# Designing a minibinder against a Desulfurococcus tRNA intron endonuclease

This site poses a problem of mixed chemistry. Exposed strand edges offer backbone hydrogen bonds, and hydrophobic side chains sit among many arginines, lysines and acids. A binder has to cover the greasy patches without stranding charges away from water.

The target is a protein from Desulfurococcus that contains a tRNA intron endonuclease catalytic domain. All structures and outcomes here are computed, not measured.

Target sequence: MNGESGLRILFDPSTCRASTSDPRAVGILEEKWFGRRSRGDLVLDLVEVAYLILEKKAVVETATGVVLSSLEELMREAYGCFKDFFWPQLLVYKDLRDRGRRVRVVDQGRFLVKDKSGGLRLVYVLEEKKLISIDSIVKEAENARDNSLQLVLAIVSLQGDITYYEAGEVALG

Starting 69-residue binder: MKLLYIRKPTKQGLTPPVIFPADETIEFEPDPDSDFGSYDDDDDDDEFDRVEEQYIENNFGSFDNYFNR

Modelled complex:
Amino acid sequence: MNGESGLRILFDPSTCRASTSDPRAVGILEEKWFGRRSRGDLVLDLVEVAYLILEKKAVVETATGVVLSSLEELMREAYGCFKDFFWPQLLVYKDLRDRGRRVRVVDQGRFLVKDKSGGLRLVYVLEEKKLISIDSIVKEAENARDNSLQLVLAIVSLQGDITYYEAGEVALG
Amino acid sequence: MKLLYIRKPTKQGLTPPVIFPADETIEFEPDPDSDFGSYDDDDDDDEFDRVEEQYIENNFGSFDNYFNR
Repeated sequence: MNGESGLRILFDPSTCRASTSDPRAVGILEEKWFGRRSRGDLVLDLVEVAYLILEKKAVVETATGVVLSSLEELMREAYGCFKDFFWPQLLVYKDLRDRGRRVRVVDQGRFLVKDKSGGLRLVYVLEEKKLISIDSIVKEAENARDNSLQLVLAIVSLQGDITYYEAGEVALG
Repeated sequence: MKLLYIRKPTKQGLTPPVIFPADETIEFEPDPDSDFGSYDDDDDDDEFDRVEEQYIENNFGSFDNYFNR
């Protein structure tokens, strides 16, 4: 329930992010690549917060002093932050972290990871059984290439299974 | 004309590419046997930080814009 074995960080429902300026918390979180510095604070995206709560590595509190130590409590307090696409994102984020990878969040459903060879990958989260235009994926692959990243599609099934594909584009003509 | 190719990582390596024209649509099917692998977390992160900064700059203009989006 309390954060004696974990961290306590400030959650802002209006931004759907958490932050801390506590040097101890910053040191622990930065070592594992949680969050990014912004104006002296370490700022975490919602998927990072949710992961830390699920792994019992952190709790969050609001500016009014409400302490949230489970994902259910967080969802109740910040319902508007949890759109339908949040769950596929969390599942992929957790899967990447559980494989021992450090993960940077760079947009909703887009993560940066490093492979064993030192190459960098952009993981793009998609859901099974949803039609998507190939052109939209080509554009993601082009964006990845332009940023020196290999695009990886993470396809989340209705059952929560994840399939990974490497993806790229080629122009003919 | 642009083409998309995809390849599945497996324990034996990447599968042969499957190719799609850009003017088509697709509906992905799950295959839980894919093997994305794992990573040891003791590496130097300077390249990772540079690429993240580049991605954020190219797609959002700045970290400030990213955090205020």

Each mutant is made from the running best and compared with it.

## 1. Phenylalanine 36 to isoleucine

Changing the binder's phenylalanine 36 to isoleucine is expected to make little difference. The loop's aromatic ring touches the target's Leu96, Arg101, Val113, Arg121, Val152 and Tyr164, whereas isoleucine rests against Arg99 and Tyr164. The backbone hydrogen bond to target Arg101 survives, and binder Asp35 gains a salt bridge with target Arg99, which may offset the lost packing. The starting design remains the running best.

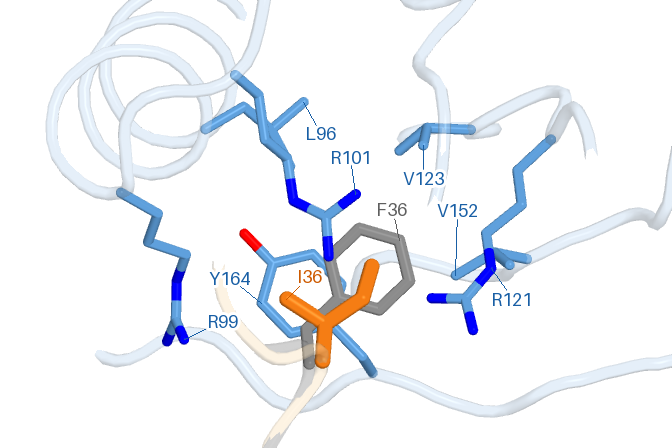
Phenylalanine 36 to isoleucine near target Leu96, Arg99 and Tyr164, with the old side chain gray, the new one orange and target residues blue. These views use one predicted model apiece and draw its polar contacts as dashes; the discussion ignores those that don't recur across predictions.

## 2. Aspartate 41 to asparagine

No real change is expected from mutating aspartate 41 to asparagine. The aspartate, in a binder loop, only grazes the target's Gly100. Asparagine lies against target Trp33 and hydrogen-bonds to the backbone of Gly100 and Arg102, but binder Asp44 loses its hydrogen bond to target Lys114. The loop seems to trade contacts without net gain, and the mutation is dropped.

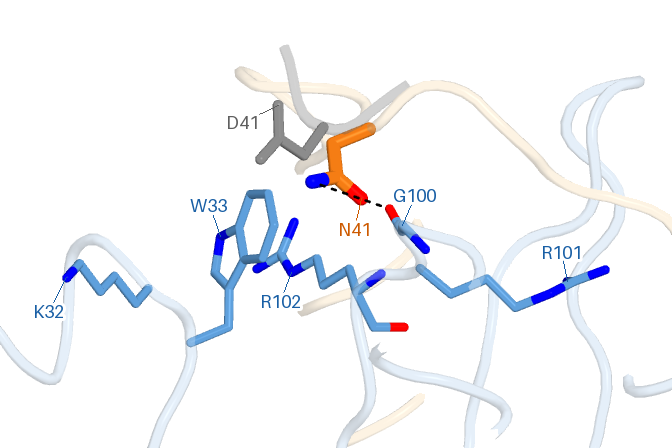
Aspartate 41 to asparagine, with target Trp33, Gly100 and Arg102.

## 3. Serine 34 to asparagine

Serine 34 to asparagine is expected to be neutral. The loop serine sits against the target's Thr163 and hydrogen-bonds to the Tyr164 backbone, while asparagine merely brushes Ile162. The serine's contacts therefore appear dispensable, though the running best keeps them.

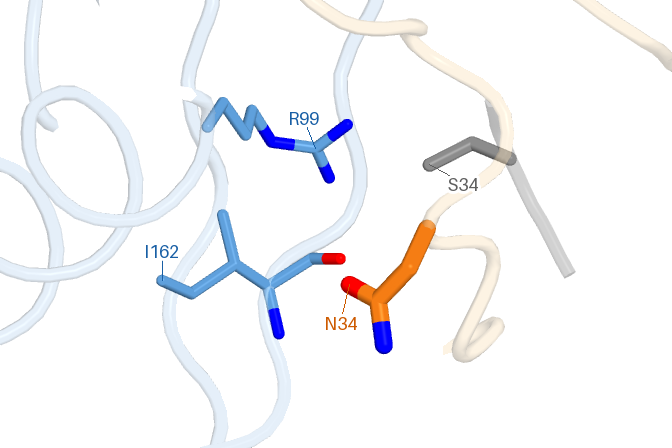
Serine 34 to asparagine near target Arg99 and Ile162, with the old binder laid onto the new pose.

## 4. Tyrosine 55 to lysine

Mutating tyrosine 55 to lysine is expected to hurt badly. From the binder's first helix, the tyrosine nestles among the target's Val106, Leu122, Asn147 and Leu149. The mutant has no reliably predicted placement, so its contacts cannot be read. Probably a flexible, charged chain is a poor substitute for a ring in this largely hydrophobic patch. Tyr55 stays.

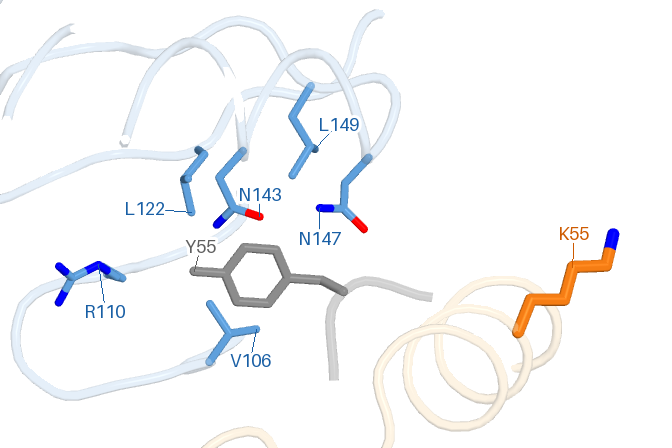
Tyrosine 55 to lysine near target Val106, Leu122, Asn147 and Leu149, with the mutant laid onto the earlier design's pose.

## 5. Proline 9 to phenylalanine

Proline 9 to phenylalanine is expected to help. In the binder's first strand, proline touches the target's Tyr164 and Tyr165. Phenylalanine keeps these, adds Val152 and Glu166, and forms a backbone hydrogen bond with Tyr164. The gain plausibly comes from the larger hydrophobic surface and from a backbone NH, which proline lacks. This mutant becomes the running best.

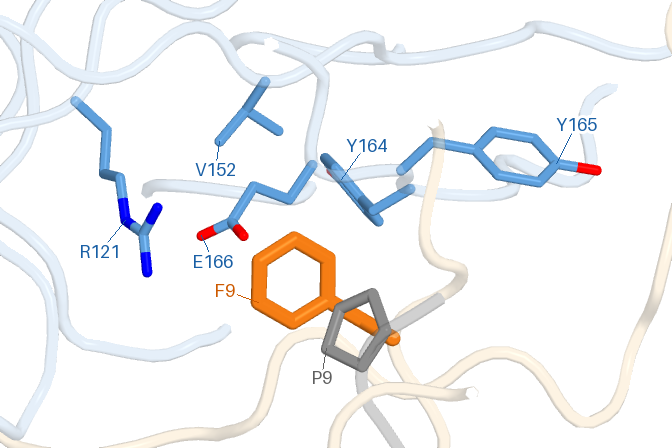
Proline 9 to phenylalanine, with target Val152, Tyr164, Tyr165 and Glu166.

## 6. Isoleucine 6 to tryptophan and leucine 14 to lysine

Together, isoleucine 6 to tryptophan and leucine 14 to lysine are expected to hurt. In the first strand, tryptophan retains isoleucine's contact with the target's Tyr165 and adds Ala167. At loop position 14, leucine lies against target Glu166; lysine forms a salt bridge with it but also approaches the like charge of Arg121. Either repulsion or the tryptophan's bulk could be responsible, and both mutations are discarded.

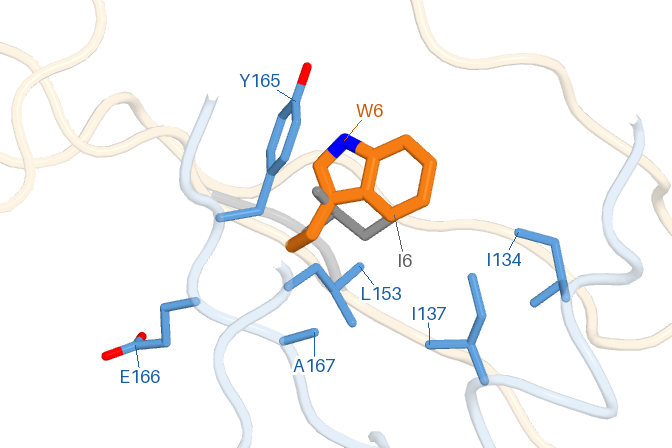
Isoleucine 6 to tryptophan, with target Ile134, Ile137, Tyr165 and Ala167.

## 7. Aspartate 41 to tyrosine

With aspartate 41 changed to tyrosine, predicted binding stays about level. In the running best, this aspartate now has a salt bridge to the target's Arg102 and backbone hydrogen bonds to Gly100 and Arg102. Tyrosine instead lies along Arg101, Arg102 and Lys114 and bonds to the Lys114 backbone, while binder Asp49 takes over the salt bridge. As with asparagine, the loop seems able to adjust. Asp41 is retained.

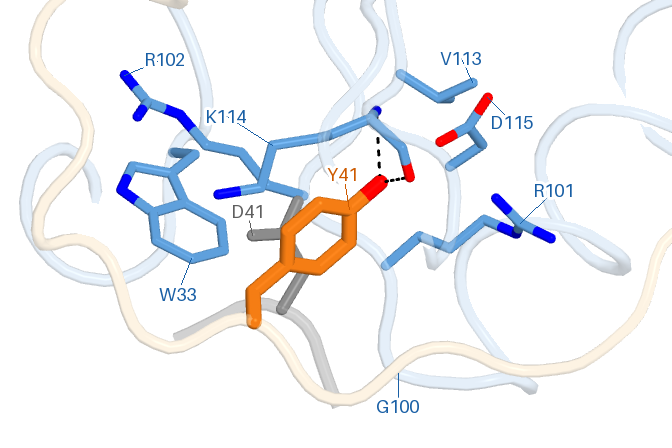
Aspartate 41 to tyrosine, with target Arg101, Arg102 and Lys114.

## 8. Glutamate 27 to phenylalanine and serine 38 to glutamate

The pair glutamate 27 to phenylalanine and serine 38 to glutamate is expected neither to help nor to hurt. Both lie in binder loops. Phenylalanine extends the old contact with the target's Lys129 to Lys130 and Leu131. The new glutamate touches target Arg99, as serine does, without forming a salt bridge. Binder Phe36 loses contacts with target Arg99 and Arg101, perhaps cancelling any gain. Neither mutation is kept.

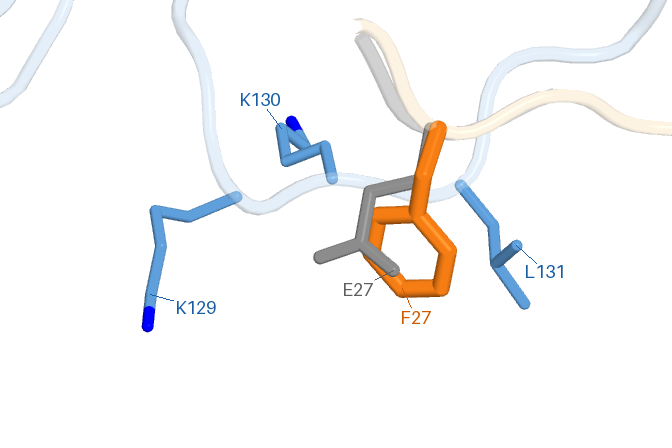
Glutamate 27 to phenylalanine, with target Lys129, Lys130 and Leu131.

## 9. Alanine 22 to tyrosine and tyrosine 39 to arginine

Combining alanine 22 to tyrosine with tyrosine 39 to arginine is expected to hurt. Loop residue 22 holds the target's Asp135 as before and finds no new partner. Binder Tyr39, also in a loop, touches target Arg101, Lys114, Asp115 and Lys116, with hydrogen bonds to the nearby backbone. Arginine loses those bonds and settles beside Arg101 and Arg102. Positive charge probably suits this basic patch poorly, although position 22 may share the blame. Both mutations are dropped.

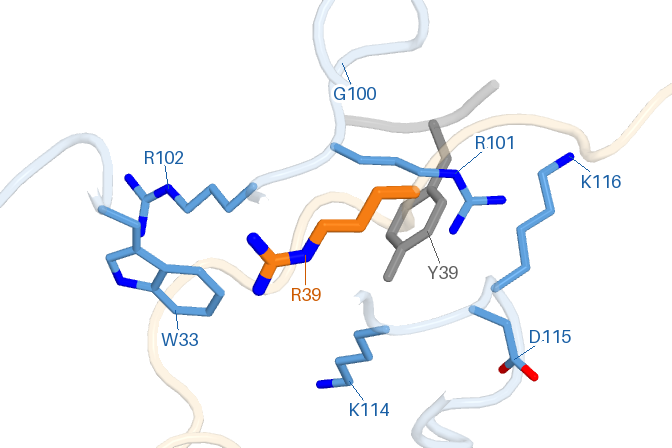
Tyrosine 39 to arginine, with target Arg101, Arg102, Lys114 and Asp115.

## 10. Glutamate 27 to isoleucine

Glutamate 27 to isoleucine is expected to have little effect. Isoleucine keeps the contact with the target's Lys129 and adds Leu131, while binder Thr25 slips off target Ser133. As in the phenylalanine mutant, more hydrophobic contact here brings no evident benefit, so the running best stands.

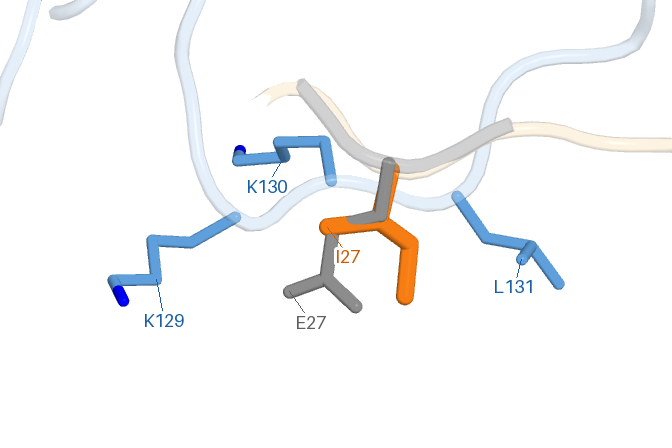
Glutamate 27 to isoleucine, with target Lys129, Lys130 and Leu131.

## 11. Glutamate 52 to glutamine and tyrosine 66 to tryptophan

Mutating glutamate 52 to glutamine and tyrosine 66 to tryptophan is expected to hurt. Glu52, in the first helix, forms salt bridges with the target's Arg36 and Arg104. Neutral glutamine stays close to both but makes only a hydrogen bond to Arg104. In the second helix, tryptophan gives up tyrosine's hydrogen bonds to target Arg17 and Asp45 for contact with Arg36 and a bond to the Val106 backbone. Either change could be costly, and neither is carried forward.

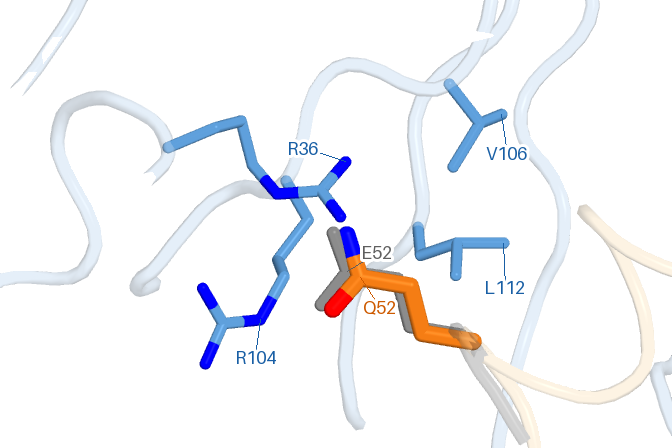
Glutamate 52 to glutamine, with target Arg36, Arg104, Val106 and Leu112.

## 12. Glutamate 52 to proline

On its own, glutamate 52 to proline is also expected to hurt. Proline still touches the target's Arg104 and Leu112, but the salt bridges to Arg36 and Arg104 disappear. The lost charge is a likely cause shared with the glutamine mutant, and proline may additionally distort the helix. Glu52 stays.

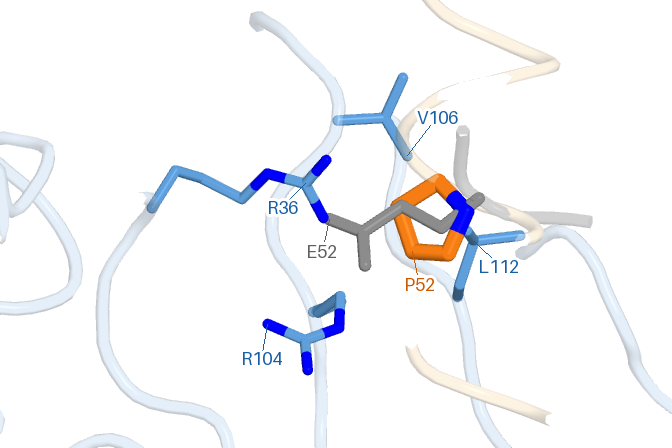
Glutamate 52 to proline, with target Arg36, Arg104 and Leu112.

## 13. Proline 30 to glutamine and tyrosine 39 to leucine

Proline 30 to glutamine, paired with tyrosine 39 to leucine, is expected to help. The loop proline simply rests on the target's Glu128 and Ser157. Glutamine keeps those contacts and adds hydrogen bonds to Glu128, Thr163 and the backbone of Ile155, Asp161 and Ile162. Leucine leaves tyrosine's charged surroundings for target Leu96, Arg99, Gly100 and Val113, keeping the backbone bond to Arg99. Both the polar network and the hydrophobic fit could contribute, and their shares cannot be separated. This mutant becomes the running best.

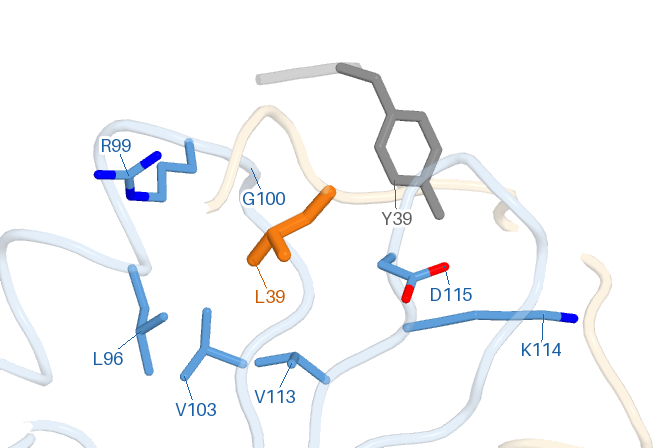
Tyrosine 39 to leucine near target Leu96, Arg99 and Val113, with the old binder laid onto the new pose.

## 14. Alanine 22 to lysine

Changing alanine 22 to lysine is expected to hurt. Lysine preserves the backbone hydrogen bond and contact with the target's Asp135 but makes no salt bridge to it. Elsewhere, binder Tyr5 loses a hydrogen bond to target Glu166, and binder Tyr55 loses one to target Asn147. The local contacts do not explain the result, though the earlier mutant with tyrosine here also fares worse. Ala22 is kept.

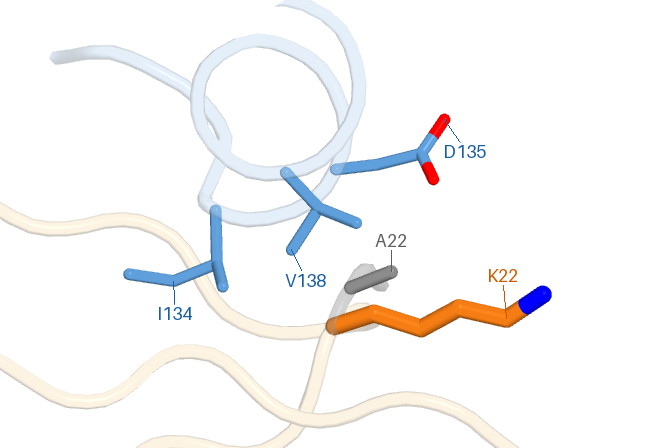
Alanine 22 to lysine, with target Ile134, Asp135 and Val138.

## 15. Leucine 3 to arginine and phenylalanine 63 to glutamate

Made together, leucine 3 to arginine and phenylalanine 63 to glutamate are expected to hurt. Arginine maintains the first strand's backbone bond and contact with the target's Val170. In the second helix, glutamate touches target Arg36 as the ring does and adds a salt bridge. Replacing hydrophobic side chains with charged ones may cost more than that bridge returns, but neither mutation is isolated. Both are discarded.

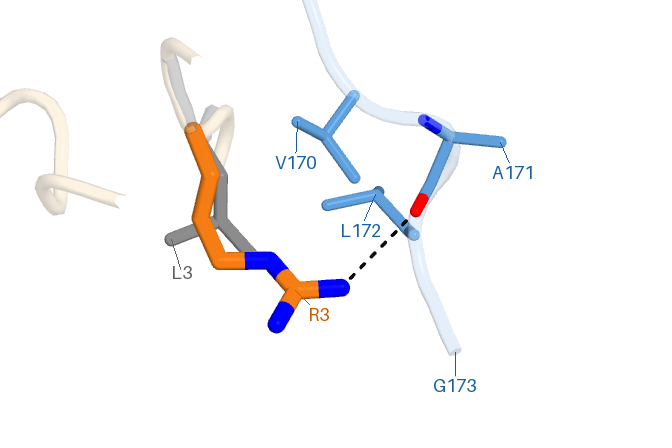
Leucine 3 to arginine, with target Val170, Ala171 and Leu172.

## 16. Leucine 14 to asparagine and glutamate 52 to glutamine

Leucine 14 to asparagine plus glutamate 52 to glutamine is expected to hurt. Asparagine loses leucine's contact with the target's Glu166 and finds no lasting replacement. Glutamine exchanges the salt bridges to target Arg36 and Arg104 for hydrogen bonds to Arg36 and the Val105 backbone. Binder Asp49 and Glu53 pair with target Arg36 instead, apparently without making up the loss. Either mutation may contribute, and the running best is unchanged.

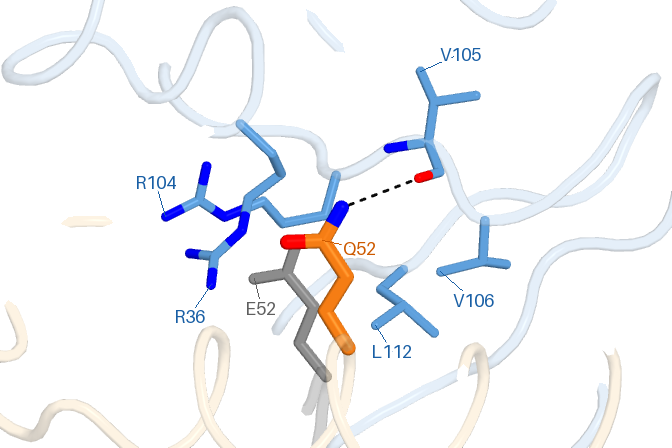
Glutamate 52 to glutamine, with target Arg36, Arg104 and Val105.

## 17. Serine 38 to threonine

Little change is expected from serine 38 to threonine. In the running best, this serine touches the target's Lys116 and shares a backbone hydrogen bond with it. Threonine lies against target Arg99 instead, and binder Asp35 regains its salt bridge to that arginine. The arrangements seem roughly equivalent, and the mutation is not adopted.

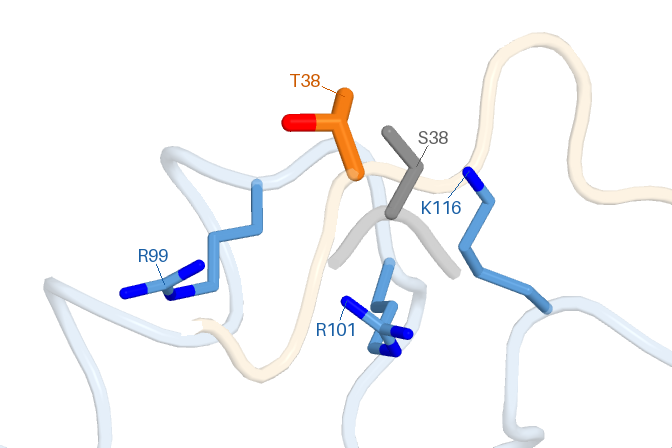
Serine 38 to threonine, with target Arg99, Arg101 and Lys116.

## The overall best design

The best design is mutant 13, which carries proline 9 to phenylalanine, proline 30 to glutamine and tyrosine 39 to leucine. Its predicted binding is far better than the starting design's, and its interface is modelled with confidence.

Final sequence: MKLLYIRKFTKQGLTPPVIFPADETIEFEQDPDSDFGSLDDDDDDDEFDRVEEQYIENNFGSFDNYFNR

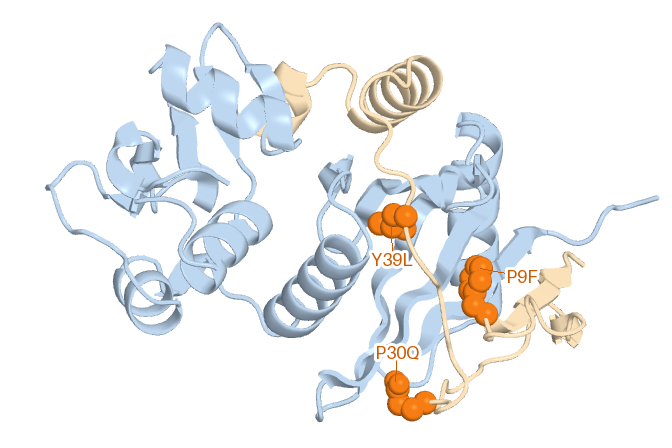
The final complex, with the target pale blue, the binder pale orange and the side chains that differ from the start as orange spheres.

## What this target wants from a binder

The predictions favor a binder strand paired with the target's Glu166 to Val170 segment, with a large hydrophobic side chain and a free backbone NH at binder position 9, beside target Val152 and Tyr164. On the first helix, they favor tyrosine at 55 against target Val106, Leu122 and Leu149, and an acid at 52 between target Arg36 and Arg104. As a pair, they favor a hydrogen-bonding glutamine at 30 near target Thr163 and a leucine at 39 against target Leu96 and Val113.

Binder positions 27, 34, 36, 38 and 41 tolerate the substitutions tried, with no predicted gain. The predictions argue most strongly against lysine at 55, and also against proline at 52 and lysine at 22. With less certainty, since the evidence comes from paired mutations, they discourage arginine at 39, tryptophan at 6 or 66, and polar or charged replacements for Leu3, Leu14 and Phe63.